# Shaping a nanobody against a Shewanellaceae DUF1488 protein

A phenylalanine on a strand stood out in an otherwise largely helical site on the target, a DUF1488 domain-containing protein from Shewanellaceae. The helices beside it offered a mixture of hydrophobic, polar and charged side chains, and the binder facing them was a nanobody.

Target sequence: MYSFGVVMNQSIIFIDDIEWAEQEQAVTLKAQLQGMLIPCKITLSKLNEIYQLSITTEKEALELAEHKRFDLENIFEELIEKEAMDEQGVVLFS

Starting nanobody sequence: EVQLVESGGGLVQPGGSLRLSCAASRFRLSSYNMYWVRQAPGKGLEWVSEILAFGGITKYPDSVKGRFTISRDNAKNTLYLQMNSLRPEDTAVYYCAALFIGTPLNYETLEFDYRGQGTLVTVSS

Every complex described here was modelled, and every binding outcome was predicted from those models rather than measured. Residues are numbered sequentially along each chain, without an antibody numbering scheme.

In the starting model, binder Phe54 in CDR2 and Phe100 and Ile101 in CDR3 covered a hydrophobic patch that included target Ile50, Ile75 and Phe93, while CDR1 made polar contacts with nearby glutamates. Each variant was compared with the baseline, the best design up to that point.

## 1. Tyr32→His and Tyr114→Gln

Predicted affinity fell with Tyr32→His in CDR1 and Tyr114→Gln in CDR3. Binder Tyr32 had rested against target Glu78 and hydrogen-bonded to it, while Tyr114 had bonded to target Lys82. The shorter replacements may not have reached those partners, but the variant could not be placed reliably on the target.

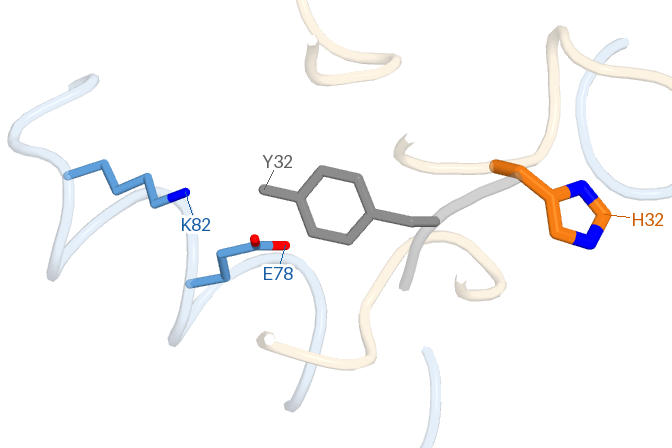
Tyr32→His is shown with the old side chain in gray, the new one in orange, and target Glu78 and Lys82 in blue. The close-ups each come from a single predicted structure, whose polar contacts are dashed; the discussion ignores those that don't recur across predictions.

## 2. Gly102→Ser

Gly102→Ser in CDR3 scored far below the baseline. The glycine backbone had hydrogen-bonded to target Lys46, and the serine variant gave no dependable complex. Glycine fits tight spaces and unusual backbone angles, so even a small side chain may have disturbed the loop.

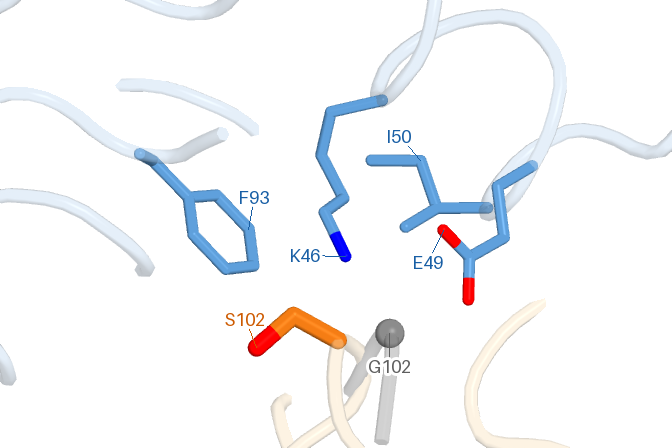
Gly102→Ser is overlaid on the baseline pose near target Lys46, Glu49, Ile50 and Phe93.

## 3. Arg28→His and Pro104→Lys

Together, Arg28→His in CDR1 and Pro104→Lys in CDR3 were expected to reduce affinity. Binder Arg28 had formed salt bridges with target Glu77, Glu78 and Glu81, whereas Pro104 had only grazed target Glu49. A shorter, mostly neutral histidine would replace arginine poorly, and losing proline could loosen CDR3. With the new binding geometry uncertain, neither explanation could be singled out.

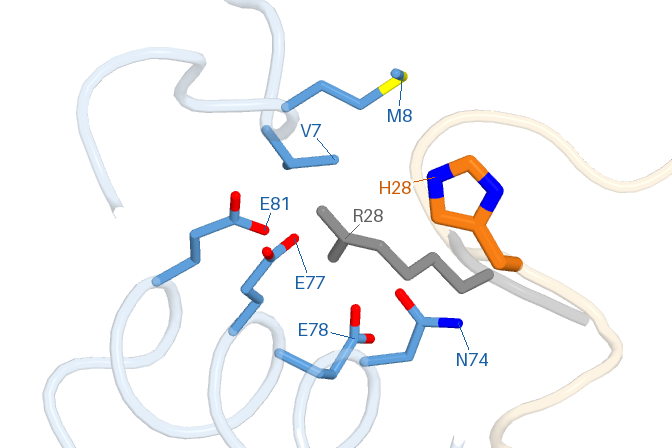
Arg28→His is superimposed on the baseline pose, with target residues including Asn74, Glu77, Glu78 and Glu81.

## 4. Tyr32→Ser and Leu52→Thr

Combining Tyr32→Ser in CDR1 with Leu52→Thr in CDR2 made predicted affinity fall sharply. Serine was probably too short to reproduce the tyrosine's packing and hydrogen bond with target Glu78. Binder Leu52 had merely brushed target Gln52, though its replacement may also have mattered. The new contacts remained unresolved, and the starting design stayed the baseline.

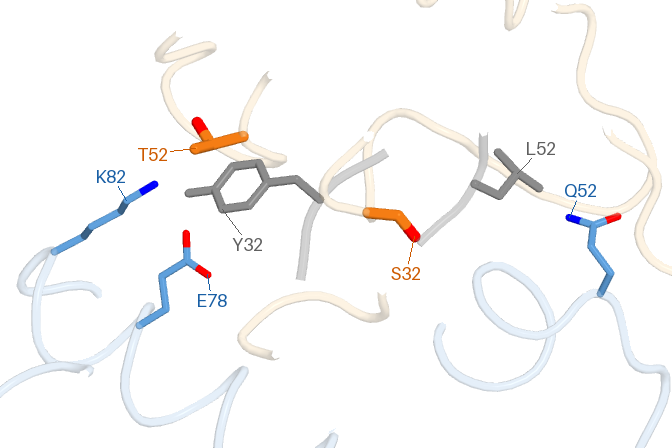
Tyr32→Ser and Leu52→Thr appear with target Gln52, Glu78 and Lys82.

## 5. Ser30→Asp and Ile101→Val

Predicted affinity rose with Ser30→Asp in CDR1 and Ile101→Val in CDR3. Binder Ser30 had lacked a steady partner, and Asp30 made only a glancing contact with target Asn74. Valine, one carbon smaller than isoleucine, kept the packing against target Ile50, Ile75 and Phe93.

Meanwhile, binder Arg28 lost its salt bridges, so the contacts did not readily explain the gain, and neither substitution could be credited alone. Both were carried forward in the new baseline.

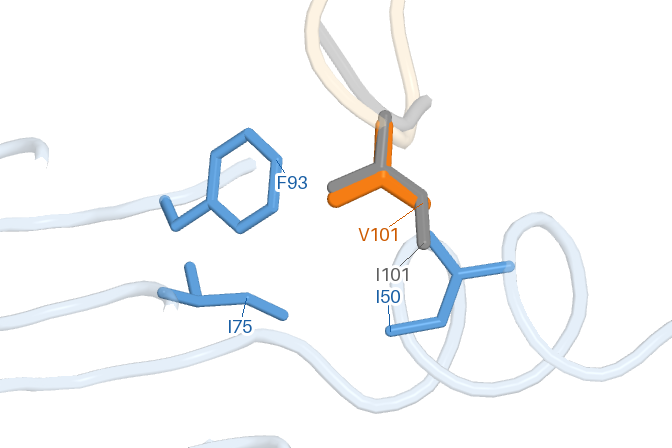
Ile101→Val is shown against target Ile50, Ile75 and Phe93.

## 6. Ser31→Leu

Ser31→Leu in CDR1 was expected to enhance affinity greatly. Serine had scarcely reached target Asn74 and Ile75, whereas leucine lay against both and against Glu78. Binder Tyr32 lost its hydrogen bond to that glutamate, suggesting that covering more of the helix with a nonpolar side chain outweighed the polar contact. Leu31 joined the baseline.

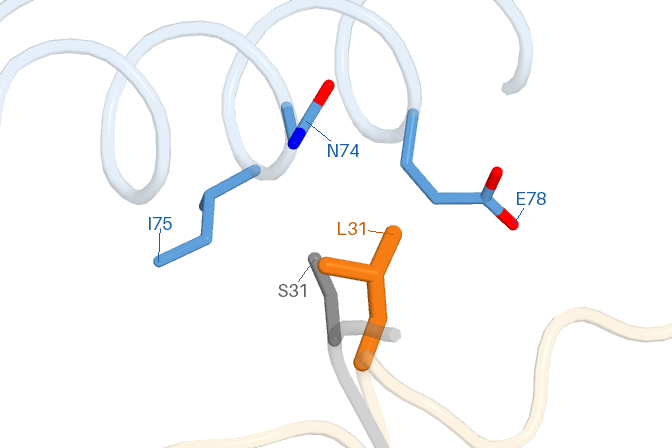
Ser31→Leu is shown beside target Asn74, Ile75 and Glu78.

## 7. Tyr107→Pro

Tyr107→Pro in CDR3 left predicted affinity essentially unchanged. Neither residue made a lasting contact with the target, which may explain why such different chemistry was tolerated. A hydrogen bond appeared between binder Lys59 and target Gln52 without evident benefit, and the substitution was not kept.

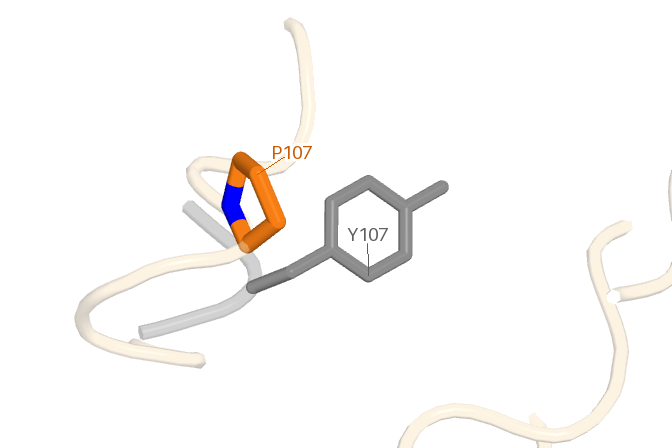
Tyr107→Pro is shown with no target residue near enough to draw.

## 8. Leu52→Gly and Val101→Ile

The variant with Leu52→Gly in CDR2 and Val101→Ile in CDR3 scored far below the baseline. At position 101, either residue contacted target Ile50 and Ile75. Binder Leu52, however, had by now settled against target Gln52, and glycine gave up that contact.

Binder Phe54 also parted from target Ile50 and Tyr51, and binder Ile57 from target Gln52, although Tyr32 regained its bond to target Glu78. The pattern suggested that Leu52 supported the surrounding CDR2 surface, but the pairing prevented firm attribution.

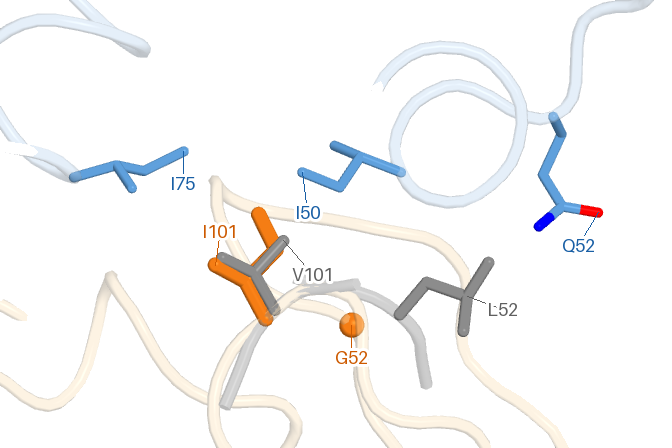
Val101→Ile and Leu52→Gly appear with target Ile50, Gln52 and Ile75.

## 9. Lys59→Thr and Phe100→Leu

Predicted affinity fell steeply with Lys59→Thr in CDR2 and Phe100→Leu in CDR3. Binder Lys59 had no regular target partner, but the Phe100 ring had nestled among target Ile75, Glu78, Leu79 and Phe93. Leucine, though hydrophobic, probably could not fill the same space. No trustworthy complex emerged to confirm this.

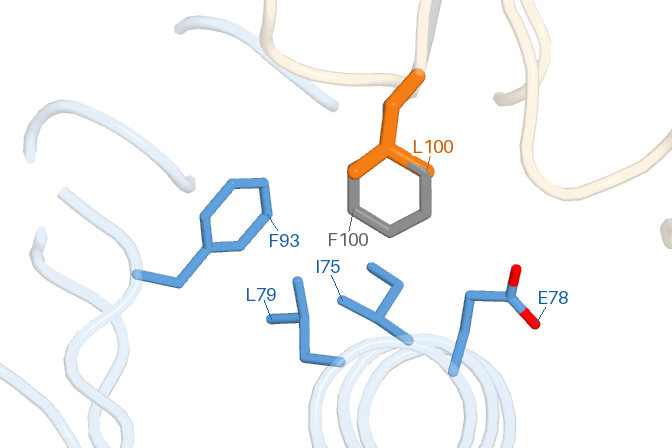
Phe100→Leu is laid onto the baseline pose among target Ile75, Glu78, Leu79 and Phe93.

## 10. Leu31→Thr

Leu31→Thr in CDR1 was expected to reduce affinity. Threonine still met target Asn74 and Ile75 but no longer reached Glu78, and binder Phe54 lost its packing against target Ile50. New hydrogen bonds from binder Asp30 to target Asn74 and from binder Tyr32 to target Glu78 apparently did not make up for the reduced packing.

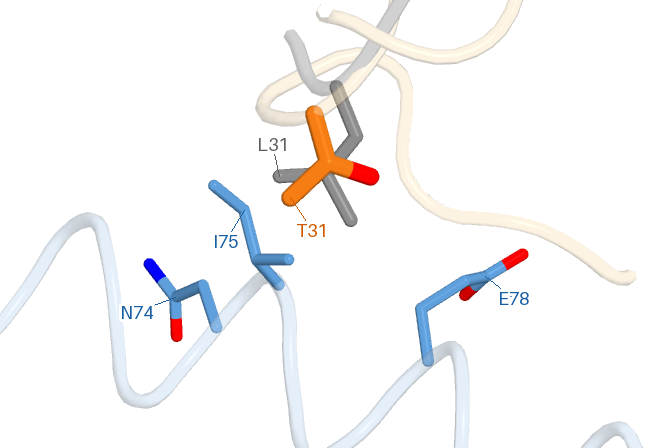
Leu31→Thr is shown next to target Asn74, Ile75 and Glu78.

## 11. Leu31→Ile and Tyr32→Ile

The adjacent CDR1 substitutions Leu31→Ile and Tyr32→Ile brought a large fall in predicted affinity. In the baseline, Leu31 had covered target Asn74, Ile75 and Glu78, and Tyr32 had hydrogen-bonded to target Lys82. Isoleucine branches closer to the backbone than leucine and lacks tyrosine's hydroxyl, so either change could have hurt. The variant's placement was too uncertain to say more.

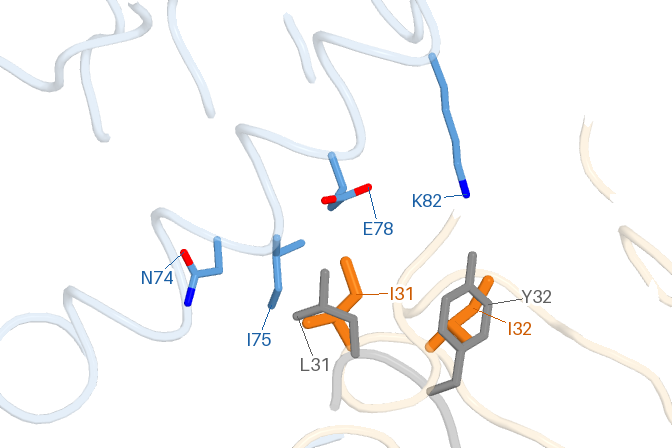
Leu31→Ile and Tyr32→Ile appear with target Asn74, Ile75, Glu78 and Lys82.

## 12. Val101→Phe

Val101→Phe in CDR3 scored far below the baseline. Valine had fitted against target Ile50 and Ile75, while the phenylalanine variant found no well-defined binding arrangement. Since both valine and isoleucine had packed here, the aromatic ring was probably too bulky.

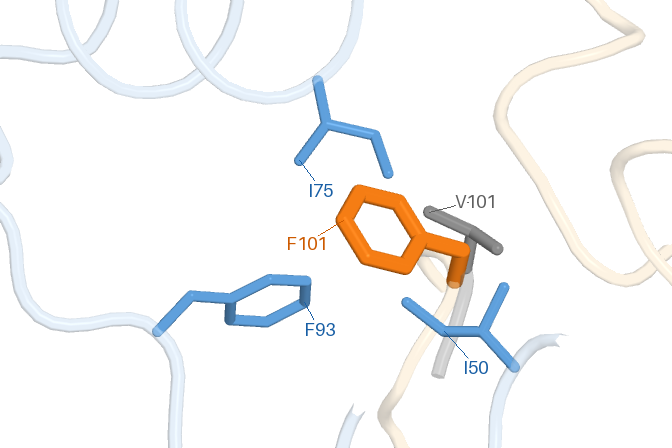
Val101→Phe is overlaid on the baseline pose beside target Ile50, Ile75 and Phe93.

## 13. Leu31→Phe

Leu31→Phe in CDR1 was expected to reduce affinity severely. The modelling could not establish what replaced leucine's contacts with target Asn74, Ile75 and Glu78. Alongside the serine and threonine results, this suggested that the position needed leucine's reach but could not accommodate a broad, rigid ring.

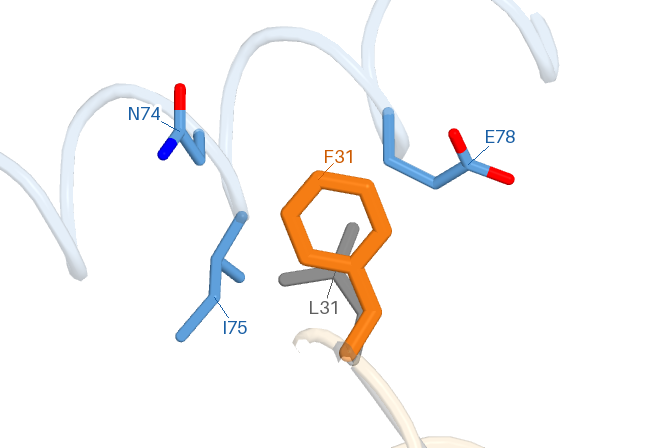
Leu31→Phe is drawn with target Asn74, Ile75 and Glu78.

## 14. Lys59→Leu and Phe100→Val

With Lys59→Leu in CDR2 and Phe100→Val in CDR3, predicted affinity fell a long way. Of the original residues, only Phe100 had steadily engaged the target, and valine seemed too small to span target Ile75, Glu78, Leu79 and Phe93. The complex was poorly determined, however, and an effect from position 59 remained possible.

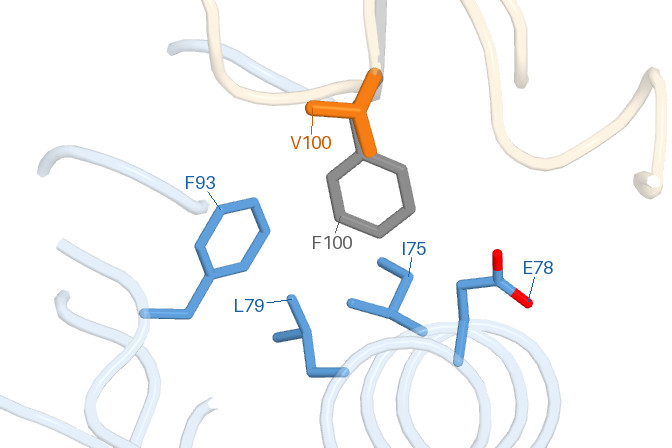
Phe100→Val is superimposed on the baseline pose among target Ile75, Glu78, Leu79 and Phe93.

## 15. Ile57→Thr and Phe100→Val

Ile57→Thr in CDR2, paired with Phe100→Val in CDR3, scored far below the baseline. This shrank both the side chain that had leaned on target Gln52 and the one that had reached target Leu79 and Phe93, and no convincing complex resulted. Every variant lacking binder Phe100 had fared badly, which implicated the ring even though it was never changed alone.

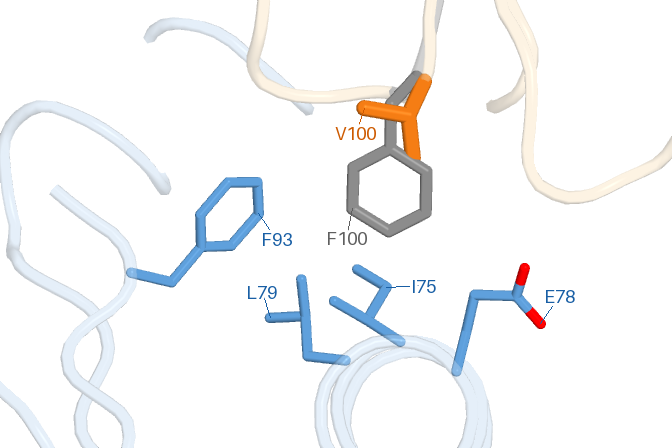
Phe100→Val from this variant is placed on the baseline pose with target Ile75, Glu78, Leu79 and Phe93.

## 16. Leu31→Gln and Pro104→Phe

Leu31→Gln in CDR1 and Pro104→Phe in CDR3 were together expected to reduce affinity greatly. In the baseline, Leu31 had lain along the target helix around Ile75, and Pro104 had rested on target Glu49. Added polarity at the first position, or added bulk and backbone freedom at the second, could have been responsible, but the new contacts could not be read reliably.

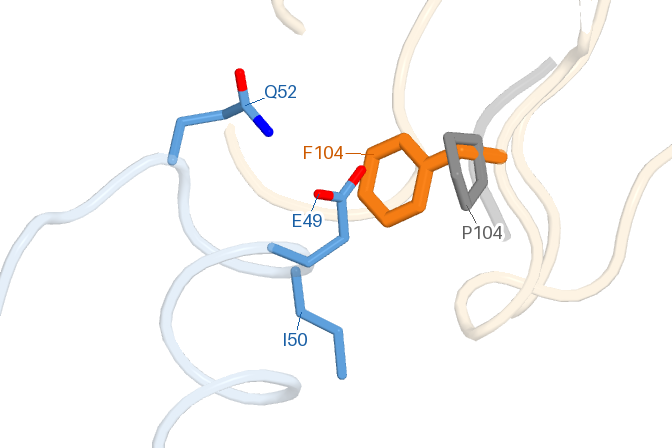
Pro104→Phe is laid onto the baseline pose near target Glu49, Ile50 and Gln52.

## 17. Leu52→Ala and Pro104→Glu

Predicted affinity fell sharply with Leu52→Ala in CDR2 and Pro104→Glu in CDR3. Alanine lost leucine's contact with target Gln52, and the new glutamate put a negative charge close to target Glu49, where proline had packed. Lost packing and charge repulsion plausibly both contributed.

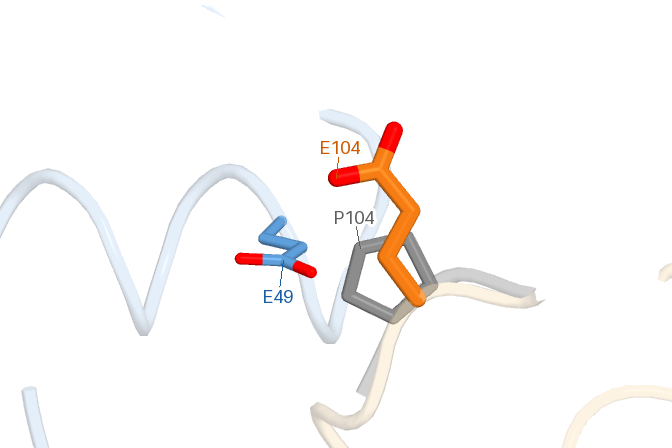
Pro104→Glu is shown beside target Glu49.

## 18. Gly55→Thr

Gly55→Thr in CDR2 scored above the baseline. Glycine had made no consistent target contact, whereas threonine sat against target Tyr51, which neighbouring binder Phe54 also touched. The small side chain probably extended the existing packed surface into available space. Thr55 was carried forward.

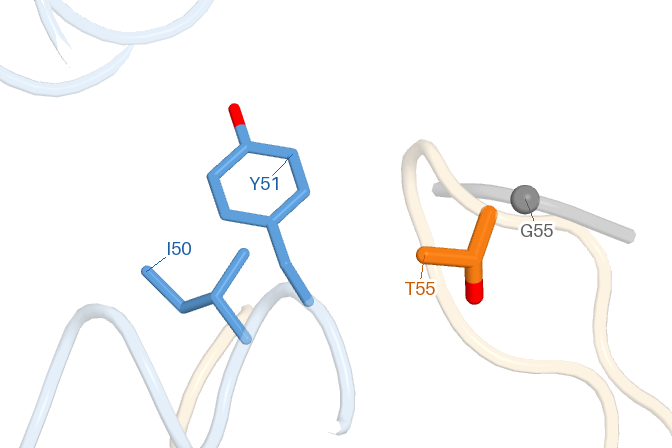
Gly55→Thr is shown with target Ile50 and Tyr51.

## 19. Leu31→Gln and Leu52→Gln

Leu31→Gln in CDR1 and Leu52→Gln in CDR2 produced a large fall in predicted affinity. Binder Leu31 had contacted target Asn74 and Glu78 in this baseline. Gln31 kept the Asn74 packing and hydrogen-bonded to that residue's backbone, but lost Glu78. The binder's new Gln52 only skimmed the target's Gln52, against which leucine had rested.

Binder Ile57 and Pro104 also lost their packing against target Gln52 and Glu49, respectively, while Tyr32 regained its bond to target Glu78. Again, added hydrogen bonds seemed a poor exchange for close packing, and the baseline was retained.

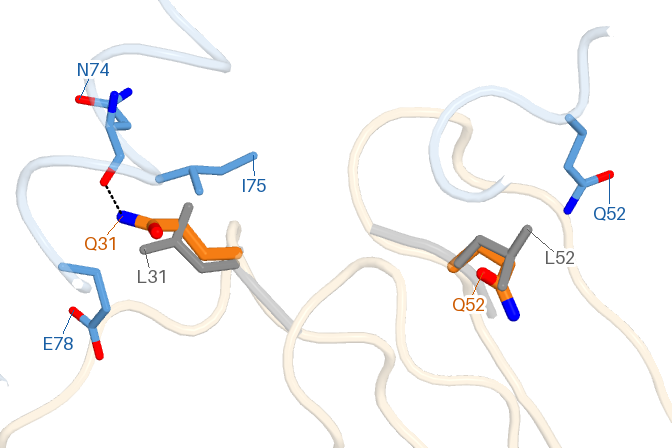
Binder substitutions Leu31→Gln and Leu52→Gln appear with target Gln52, Asn74, Ile75 and Glu78.

## The resulting design and the target's preferences

The best design was variant 18, which carried Ser30→Asp, Ser31→Leu, Gly55→Thr and Ile101→Val. Its predicted affinity was far above that of the start, and its interface was modelled with confidence.

Final nanobody sequence: EVQLVESGGGLVQPGGSLRLSCAASRFRLDLYNMYWVRQAPGKGLEWVSEILAFTGITKYPDSVKGRFTISRDNAKNTLYLQMNSLRPEDTAVYYCAALFVGTPLNYETLEFDYRGQGTLVTVSS

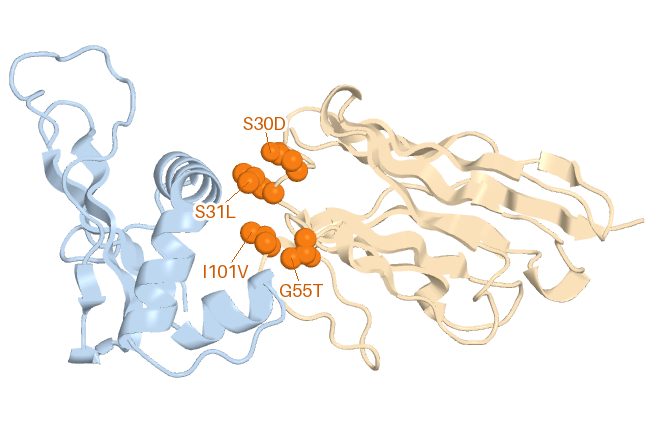
The whole final complex is shown with the target in pale blue, the binder in pale orange, and side chains that differ from the start as orange spheres.

The predictions favored a closely fitted, largely nonpolar binder surface. At its centre, aromatic Phe100 met target Ile75, Glu78, Leu79 and Phe93, and a compact aliphatic residue at 101 met target Ile50 and Ile75. Binder Phe54, which was never varied, covered target Ile50, Tyr51, Asp71 and Ile75.

Around that centre, the predictions favored leucine at binder position 31 against target Asn74 and Glu78, threonine at 55 against target Tyr51, and the aliphatic Leu52 and Ile57 against target Gln52. In CDR3, they favored glycine at 102, with its backbone bond to target Lys46, and proline at 104 beside target Glu49.

Single substitutions argued against phenylalanine at binder position 31 or 101, a short polar residue at 31, and serine at 102. Paired substitutions argued less directly against shrinking Tyr32, Leu52 or Phe100, or placing a negative charge near target Glu49. Where a variant gained hydrogen bonds at the expense of packing, the predictions favored keeping the packing.